# A nanobody against a Streptomyces peptidase inhibitor family I36 protein

Target, a peptidase inhibitor family I36 protein from Streptomyces: MRVQLATLGSAAALVLALGTASAQPASAAPAAGWDRCPNGYFCIFDGVDGNGTIAWFRSGSPDLRGQSMDNRTSSYWNRNGDQWALYDGYNYGSGCFTVHSGARANLPSRFPSLDNVFSSLQKGGCG

Starting nanobody, numbered sequentially along the chain: QVQLQESGGGLVQPGGSLRLSCAASGTIFSRSFLGWYRQAPGKERELVASIGFKGKPYYAESVEGRFTISRDNVKNTLYLQMNSLKPEDTAMYYCRDESRESWGQGTQVTVSS

Co-folded model of the target and the binder:
Amino acid sequence: MRVQLATLGSAAALVLALGTASAQPASAAPAAGWDRCPNGYFCIFDGVDGNGTIAWFRSGSPDLRGQSMDNRTSSYWNRNGDQWALYDGYNYGSGCFTVHSGARANLPSRFPSLDNVFSSLQKGGCG
Amino acid sequence: QVQLQESGGGLVQPGGSLRLSCAASGTIFSRSFLGWYRQAPGKERELVASIGFKGKPYYAESVEGRFTISRDNVKNTLYLQMNSLKPEDTAMYYCRDESRESWGQGTQVTVSS
């Protein structure tokens, strides 16, 4: 299980008092959605809203099976400074979809025919 | 530059059919993901149908079974075959290159009631 513990850094003693933890956060939610995407990276997720399995990239992947994300992308967030291209074929083949820097979306609602279809991706747009 | 031009709209009776076309100049469709959207007066633009490069289509529930999206990658043309038209299908229809976020100018479809 990969759980982001970024919240621990600010645990001043006071957070302790709040151990309203007793309020057991409706059972600790899984790792936070979008914020798991590191600054400077292009991120893909197999769930919507940045949830589920994540993979992130600085240059790309010719074959998303290498990240266990082939045909599994359901959301993305481009925190990299460049545009990126997503392809529904391996090795940057077949169809191409450009994601501009800063763009973030859920595929099932925004681009439903693109949900779970991508097999490779790389920095640079579709040309 | 990418330019998209819709055609094939017009006035039709309920139950009739129309075939919309969207032609692209340049090489815009060679690897693009494509969609048809529509906007009725006073409503927001909504997705009607979309198609991936490998040809897998998606349809809005309101048109499934009546509309068929297709693409011809040699002619750089996107199509929407609209059958069993209803008055609620009246709208301006737009094609969109999803890969480049480009819109066409629109073609009016009016289903007389």
């Amino acid at each position: 299980m990969r759980v982001q513990l970024a919240t621990l850094g600010s645990a001043a003693a006071l957070v302790l008092a709040l151990g309203t933890a007793s309020a057991q956060p409706a059972s600790a939610a899984p790792a936070a959605g979008w914020d798991r995407c590191p600054n400077g990276y292009f991120c893909i997720f197999d769930g919507v809203d940045g949830n589920g399995t994540i993979a992130w990239f600085r240059s790309g992947s010719p074959d998303l099976r290498g990240q266990s994300m082939d045909n599994r992308t359901s959301s993305y967030w481009n925190r990299n400074g460049d545009q990126w291209a997503l392809y529904d074929g391996y090795n940057y083949g077949s169809g191409c979809f450009t994601v501009h820097s800063g763009a973030r979306a859920n595929l099932p609602s925004r681009f439903p025919s693109l949900d779970n279809v991508f097999s490779s991706l790389q920095k640079g747009g579709c040309g | 530059q990418v330019q998209l031009q819709e055609s094939g709209g017009g006035l039709v009776q309920p139950g009739g059919s129309l075939r919309l076309s969207c032609a692209a100049s340049g090489t815009i469709f060679s690897r693009s993901f494509l969609g048809w959207y529509r906007q009725a007066p006073g409503k927001e633009r909504e997705l009607v149908a979309s198609i991936g490069f490998k040809g897998k289509p998606y349809y809005a529930e309101s048109v499934e079974g009546r509309f068929t999206i297709s693409r011809d990658n040699v002619k750089n043309t996107l199509y929407l075959q609209m059958n069993s038209l209803k008055p609620e299908d009246t709208a301006m229809y737009y094609c969109r290159d999803e890969s480049r976020e480009s819109w066409g100018q629109g073609t009016q479809v009016t289903v007389s009631s």

All structures and binding effects described here were predicted by computation, not measured.

## G to A at position 52

When G to A at position 52 was introduced into the binder, predicted binding improved. This CDR2 glycine had only grazed target S113, whereas alanine lightly touched D88 and L114 as well. Its methyl group may have filled a small gap or steadied the loop. The variant became the current lead.

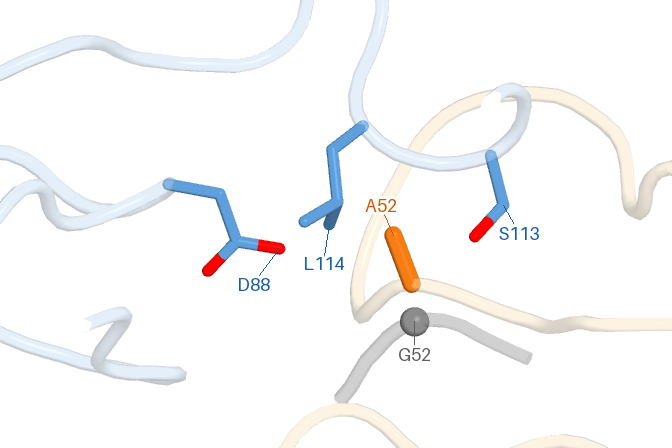
G to A at position 52 near target D88, S113 and L114, with the old side chain gray, the new one orange and target residues blue. Throughout, dashed lines are the polar contacts of just the one model drawn; the text counts only contacts that most of the models share.

## K to R at position 54 and Y to F at position 58

Edited by these CDR2 mutations, the binder was predicted to bind less strongly. K54 had hydrogen-bonded to target N71, S119 and the backbones of D88 and V117. Arginine kept only the D88 bond and added one to S94, while binder F53 lost its hold on D88. F58 packed against target P112 and S113 as tyrosine had. The contacts pointed to the bulkier arginine, although neither mutation was tested alone.

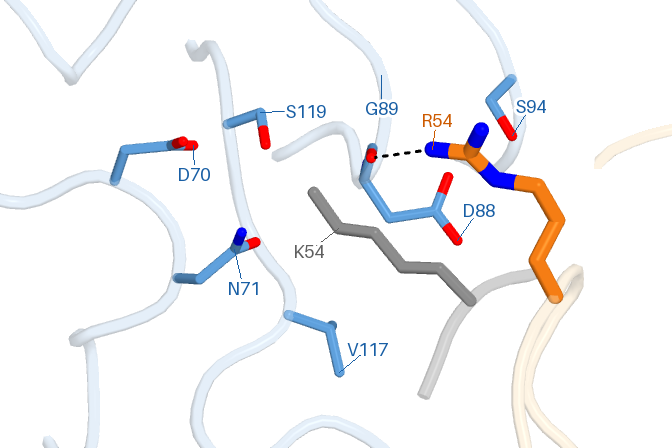
K to R at position 54, with target residues including N71, D88, S94, V117 and S119.

## R to Y at position 31

This CDR1 mutation appeared strongly detrimental to predicted binding. R31 had lain against target Y87 and S94, donated hydrogen bonds to the backbones of Y92 and S94, and paired its main chain with C96. The tyrosine variant could not be docked with confidence. A rigid phenol probably could not replace a flexible guanidinium-tipped chain that reaches several backbone carbonyls.

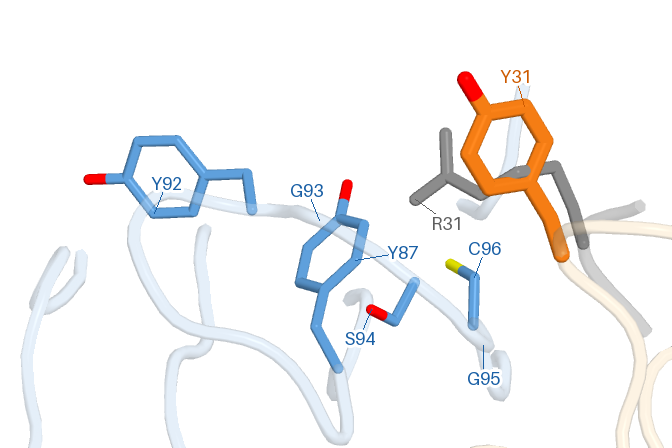
R to Y at position 31, beside target Y87 and Y92 through C96.

## F to I at position 33

Predicted binding with isoleucine at this CDR1 position worsened sharply. F33 had nestled among target D88, G95, C96, F97, L114 and F118. Isoleucine reached only L114, and binder F53 no longer packed against D88. Hydrophobicity alone evidently could not replace the broad aromatic ring.

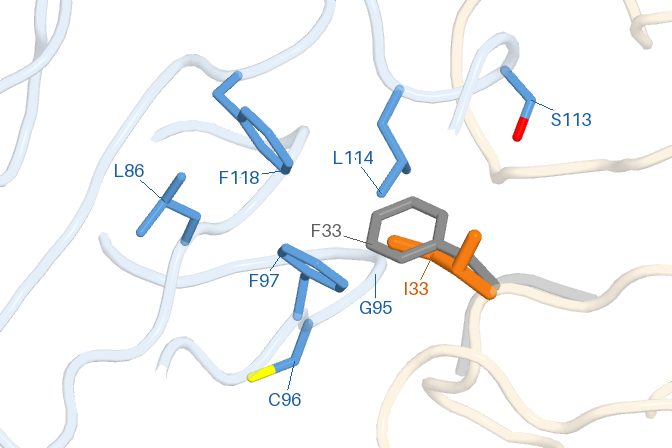
F to I at position 33, with target residues including G95, C96, F97, L114 and F118.

## F to L at position 33

When leucine was introduced instead, predicted binding weakened, though less severely. It too retained only target L114, and binder F53 again lost its packing on D88. Both aliphatic residues seemed too small for the site; the contacts did not explain why leucine fared better.

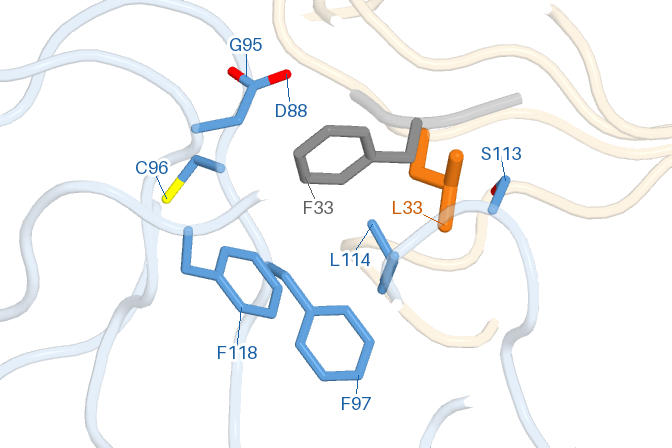
F to L at position 33, with target residues including D88, F97, L114 and F118.

## S to I at position 99

With this CDR3 mutation, the binder was expected to bind much less strongly. S99 had hydrogen-bonded to the backbone of target C96, and its replacement left no reliable model of the complex. Isoleucine lacks a hydroxyl, and its branched bulk may have crowded the target strand.

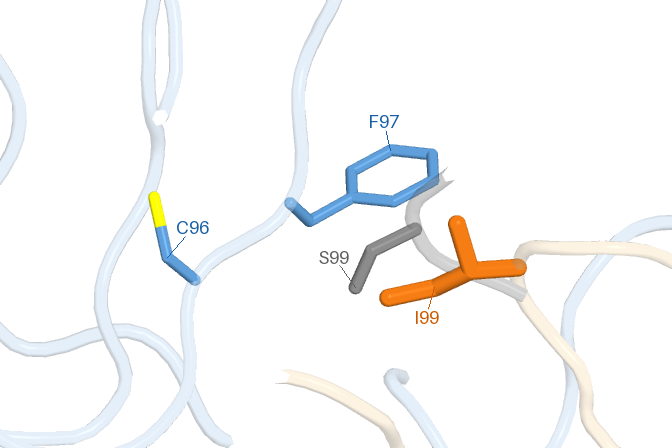
S to I at position 99, beside target C96 and F97.

## Y to T at position 58

Threonine at this CDR2 position appeared highly detrimental in the predictions. Y58 had rested on P112 and S113 in a target helix, but the variant found no dependable binding orientation. Aromatic rings stack well against proline, and threonine was probably too short to supply that surface.

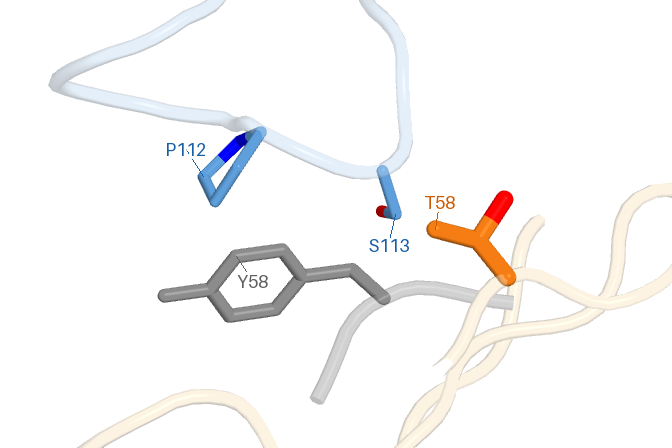
Y to T at position 58, near target P112 and S113.

## R to Q at position 31 and S to L at position 50

Computed binding with this pair worsened greatly, and the docking became uncertain. In the current lead, R31 bonded to the backbone of target Y92 and S94, and S50 in CDR2 bonded to target S113. Glutamine is shorter than arginine and uncharged, while leucine has no hydroxyl. Either change could have been responsible.

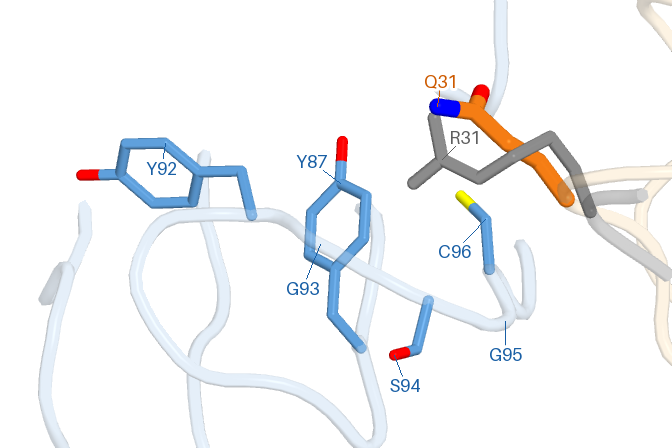
R to Q at position 31, beside target Y87 and Y92 through C96.

## G to S at position 55

When serine was introduced here in CDR2, modelled binding improved. Glycine had made no lasting contact, whereas serine hydrogen-bonded to the backbone of target S113. Binder A52 now packed on S113 in place of Y58, and binder S99 paired main chains with target T98, although binder F53 lost a backbone bond to D88. The small hydroxyl plausibly added an anchor without crowding. This variant, retaining A52, became the current lead.

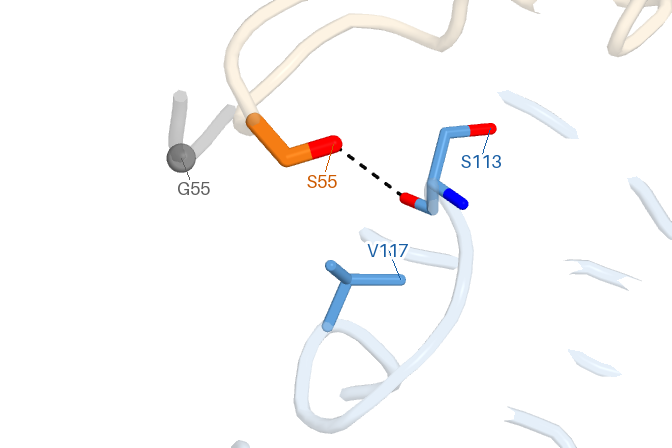
G to S at position 55, near target S113 and V117.

## S to F at position 32 and I to L at position 51

Edited in this way, the binder was predicted to bind less strongly. In CDR1, S32 had skimmed target C96, while phenylalanine packed on C126. In CDR2, either residue at position 51 only brushed target S113. Binder K54 gained packing on V117, but binder S99 lost its main-chain pairing with T98. That loss may have outweighed the new packing, though the mutations could not be separated.

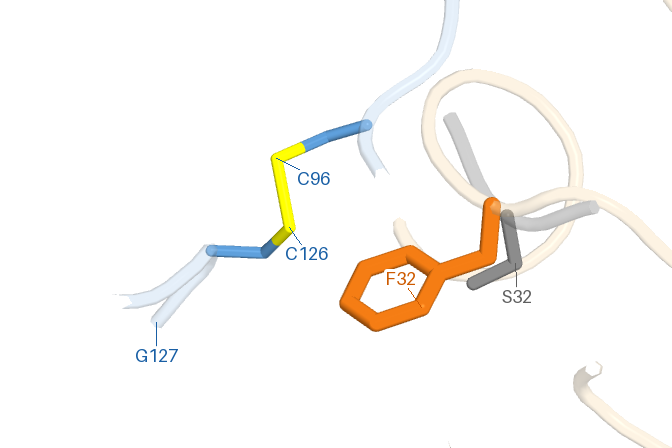
S to F at position 32, with target C96, C126 and G127.

## E to I at position 98

This CDR3 mutation appeared detrimental to predicted binding. Glutamate had packed on target F111, and isoleucine added F97, a chemically sensible match. Elsewhere, however, binder A52 lost its packing on S113, and binder K54 lost hydrogen bonds to N71 and V117 while gaining one through its backbone to D88. The local gain seemingly came at the expense of CDR2.

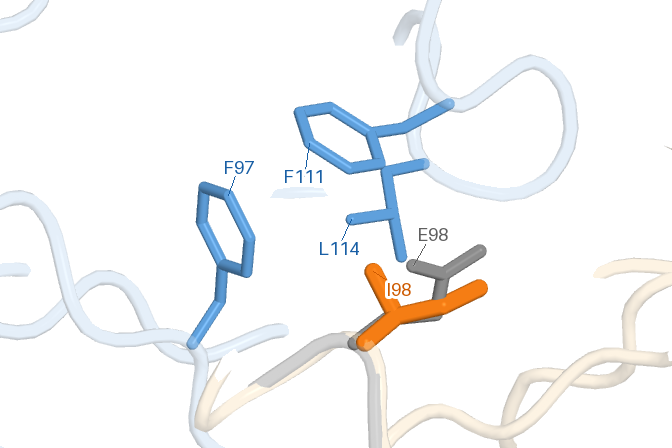
E to I at position 98, with target F97, F111 and L114.

## R to K at position 100

Predicted binding with lysine at this CDR3 position worsened. R100 had hydrogen-bonded to the backbone of G127, the last target residue, whereas lysine made no persistent contact. Since the charge was conserved, arginine's reach and hydrogen-bonding geometry probably mattered.

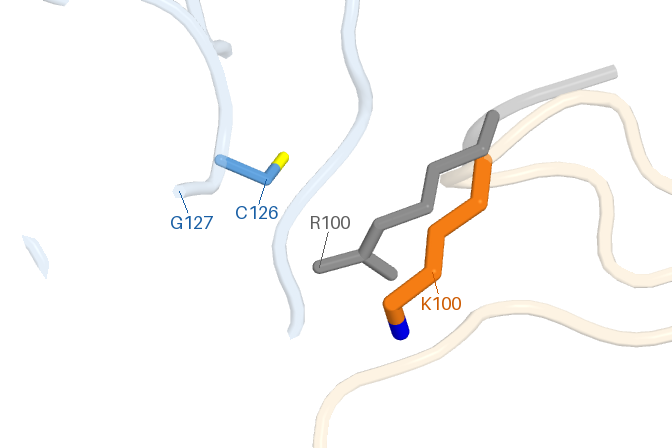
R to K at position 100, near target C126 and G127.

## R to D at position 31 and K to S at position 56

When these mutations were introduced, predicted binding weakened drastically, leaving no trustworthy pose. K56 in CDR2 had made no steady contact, while R31 had bonded to the backbone of target Y92 and S94. Aspartate, short and negative, cannot donate such bonds through its side chain. It was the likelier cause, although it was not tested alone.

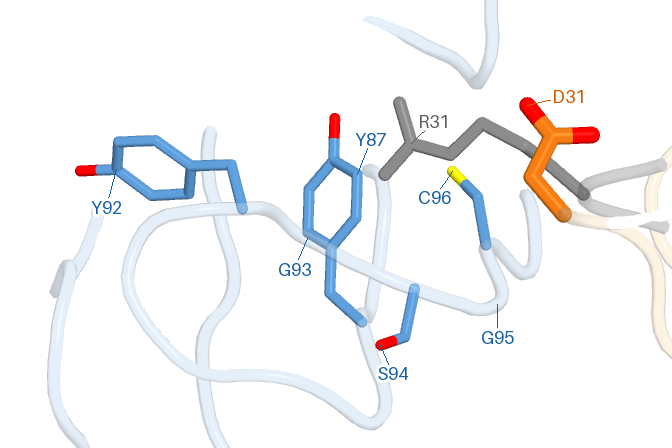
R to D at position 31, beside target Y87 and Y92 through C96.

## S to A at position 32

With alanine here, the binder was expected to bind about as strongly as the current lead. The faint contact with target C96 disappeared. Binder S99 exchanged its C96 bond and main-chain pairing for a different bond to the T98 backbone, and binder K54 gained packing on V117. The hydroxyl of S32 seemed dispensable, but the mutation was not carried forward.

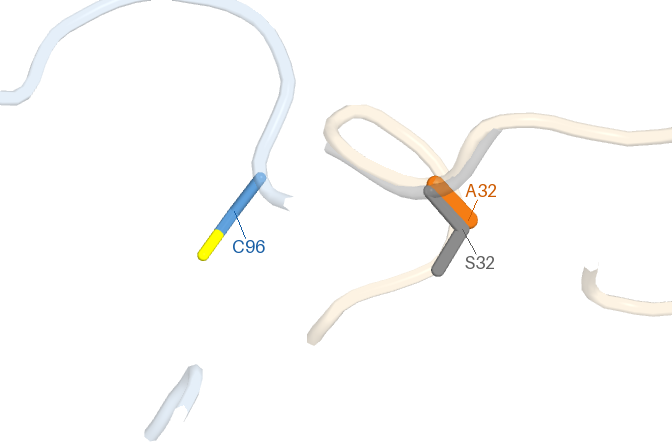
S to A at position 32, near target C96.

## Y to H at position 58

Histidine appeared detrimental to modelled binding. Tyrosine in the current lead packed on target P112, and histidine touched both P112 and S113, so lost contacts did not explain the result. The smaller, more polar ring may have been a poorer partner for proline.

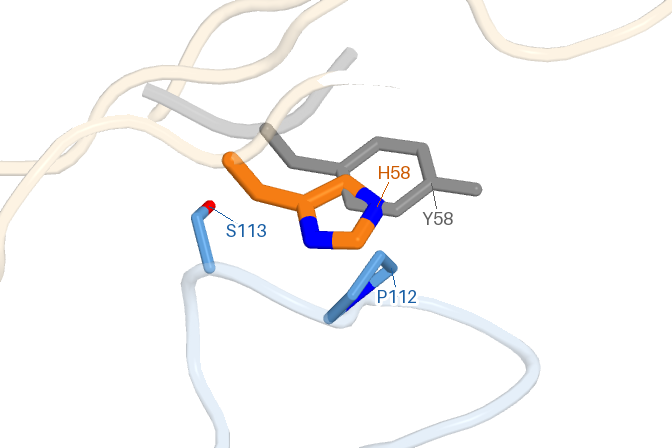
Y to H at position 58, near target P112 and S113.

## R to W at position 100

Computed binding with tryptophan worsened. The indole packed on target C126 and G127, and binder K54 gained packing on V117, but arginine's hydrogen bond to G127 was gone. As with lysine, losing that bond was a plausible cause.

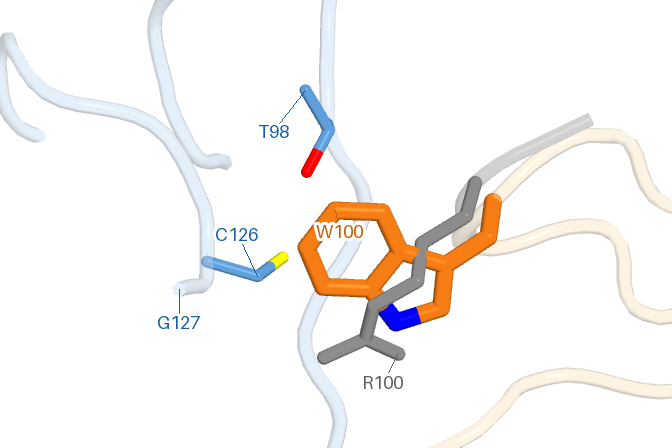
R to W at position 100, with target T98, C126 and G127.

## L to F at position 34 and E to I at position 98

When these mutations were introduced together, predicted binding improved. I98 again packed on target F97 and F111, this time without the losses in CDR2. Neither leucine nor phenylalanine at position 34, in CDR1, steadily touched the target. Because I98 alone had been unfavorable on the same lead, F34 made the difference, perhaps by adjusting the nanobody's internal packing. Both mutations joined A52 and S55 in the current lead.

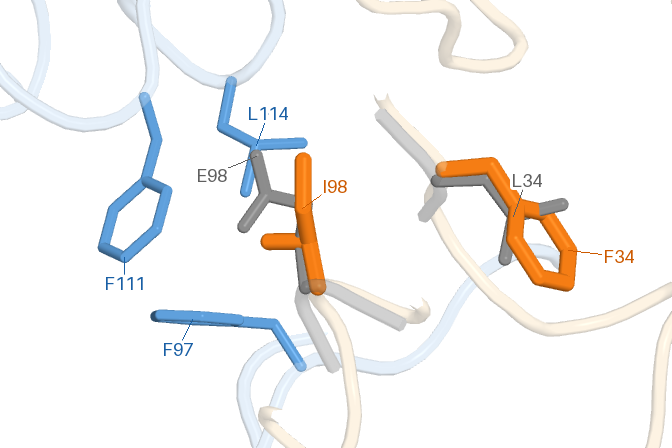
E to I at position 98 and L to F at position 34, with target F97, F111 and L114.

## S to Y at position 55

With this mutation, the binder was predicted to bind far less strongly. Tyrosine gave up serine's bond to the backbone of target S113, instead bonding to N71 and packing on V117. Binder K54 lost its bond to the V117 backbone, while binder I28, F53 and Y58 gained packing. The large ring apparently disturbed polar contacts that the added surface could not replace.

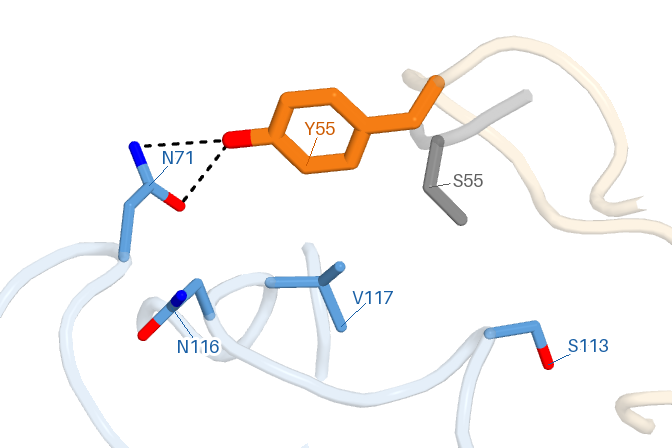
S to Y at position 55, with target N71, S113, N116 and V117.

## S to G at position 55 and I to E at position 98

This double reversion appeared strongly detrimental to predicted binding. Glycine lost the bond to target S113, and glutamate kept F111 but lost F97. Binder F53 regained its backbone bond to D88. F34 remained, suggesting that its benefit depended on S55, I98 or both.

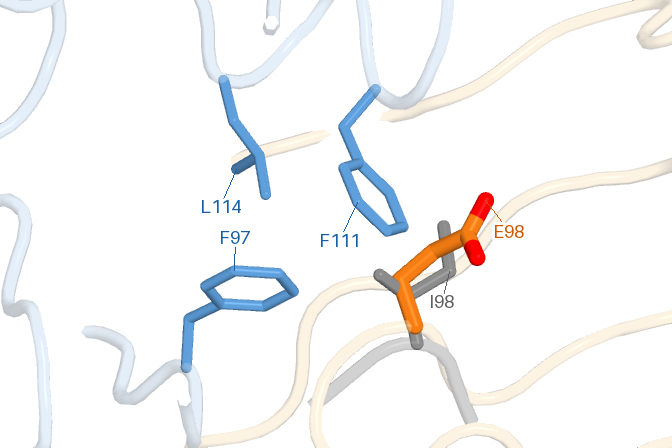
I to E at position 98, with target F97, F111 and L114.

## The final design

The best design carried L to F at position 34, G to A at position 52, G to S at position 55 and E to I at position 98. It was predicted to bind far better than the starting nanobody, with a confidently modelled interface.

Final sequence: QVQLQESGGGLVQPGGSLRLSCAASGTIFSRSFFGWYRQAPGKERELVASIAFKSKPYYAESVEGRFTISRDNVKNTLYLQMNSLKPEDTAMYYCRDISRESWGQGTQVTVSS

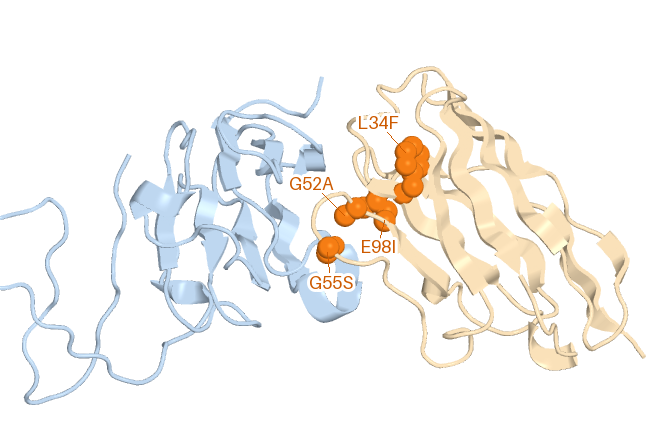
The final complex, with the target pale blue, the binder pale orange and side chains that differ from the start as orange spheres.

## What the predictions favored for this target

The predictions favored an aromatic ring at binder position 33, against target F97, L114 and F118, and tyrosine at 58, against P112. Around these lay hydrogen bonds, largely to target backbone: binder R31 to Y92 and S94, S55 to S113, S99 to C96 and T98, and R100 to G127. Binder K54, bridging target N71, D88, V117 and S119, and S50, bonded to S113, also seemed worth keeping, though neither was changed alone.

Small side chains suited binder positions 52 and 55, and position 32 tolerated alanine. Isoleucine at 98 suited target F97 and F111, but helped only alongside F34. The predictions disfavored aliphatic residues at 33, smaller residues at 58, bulk at 55 or 99, and every tested replacement of R31 or R100. Extra packing generally failed to compensate for the loss of a well-placed hydrogen bond.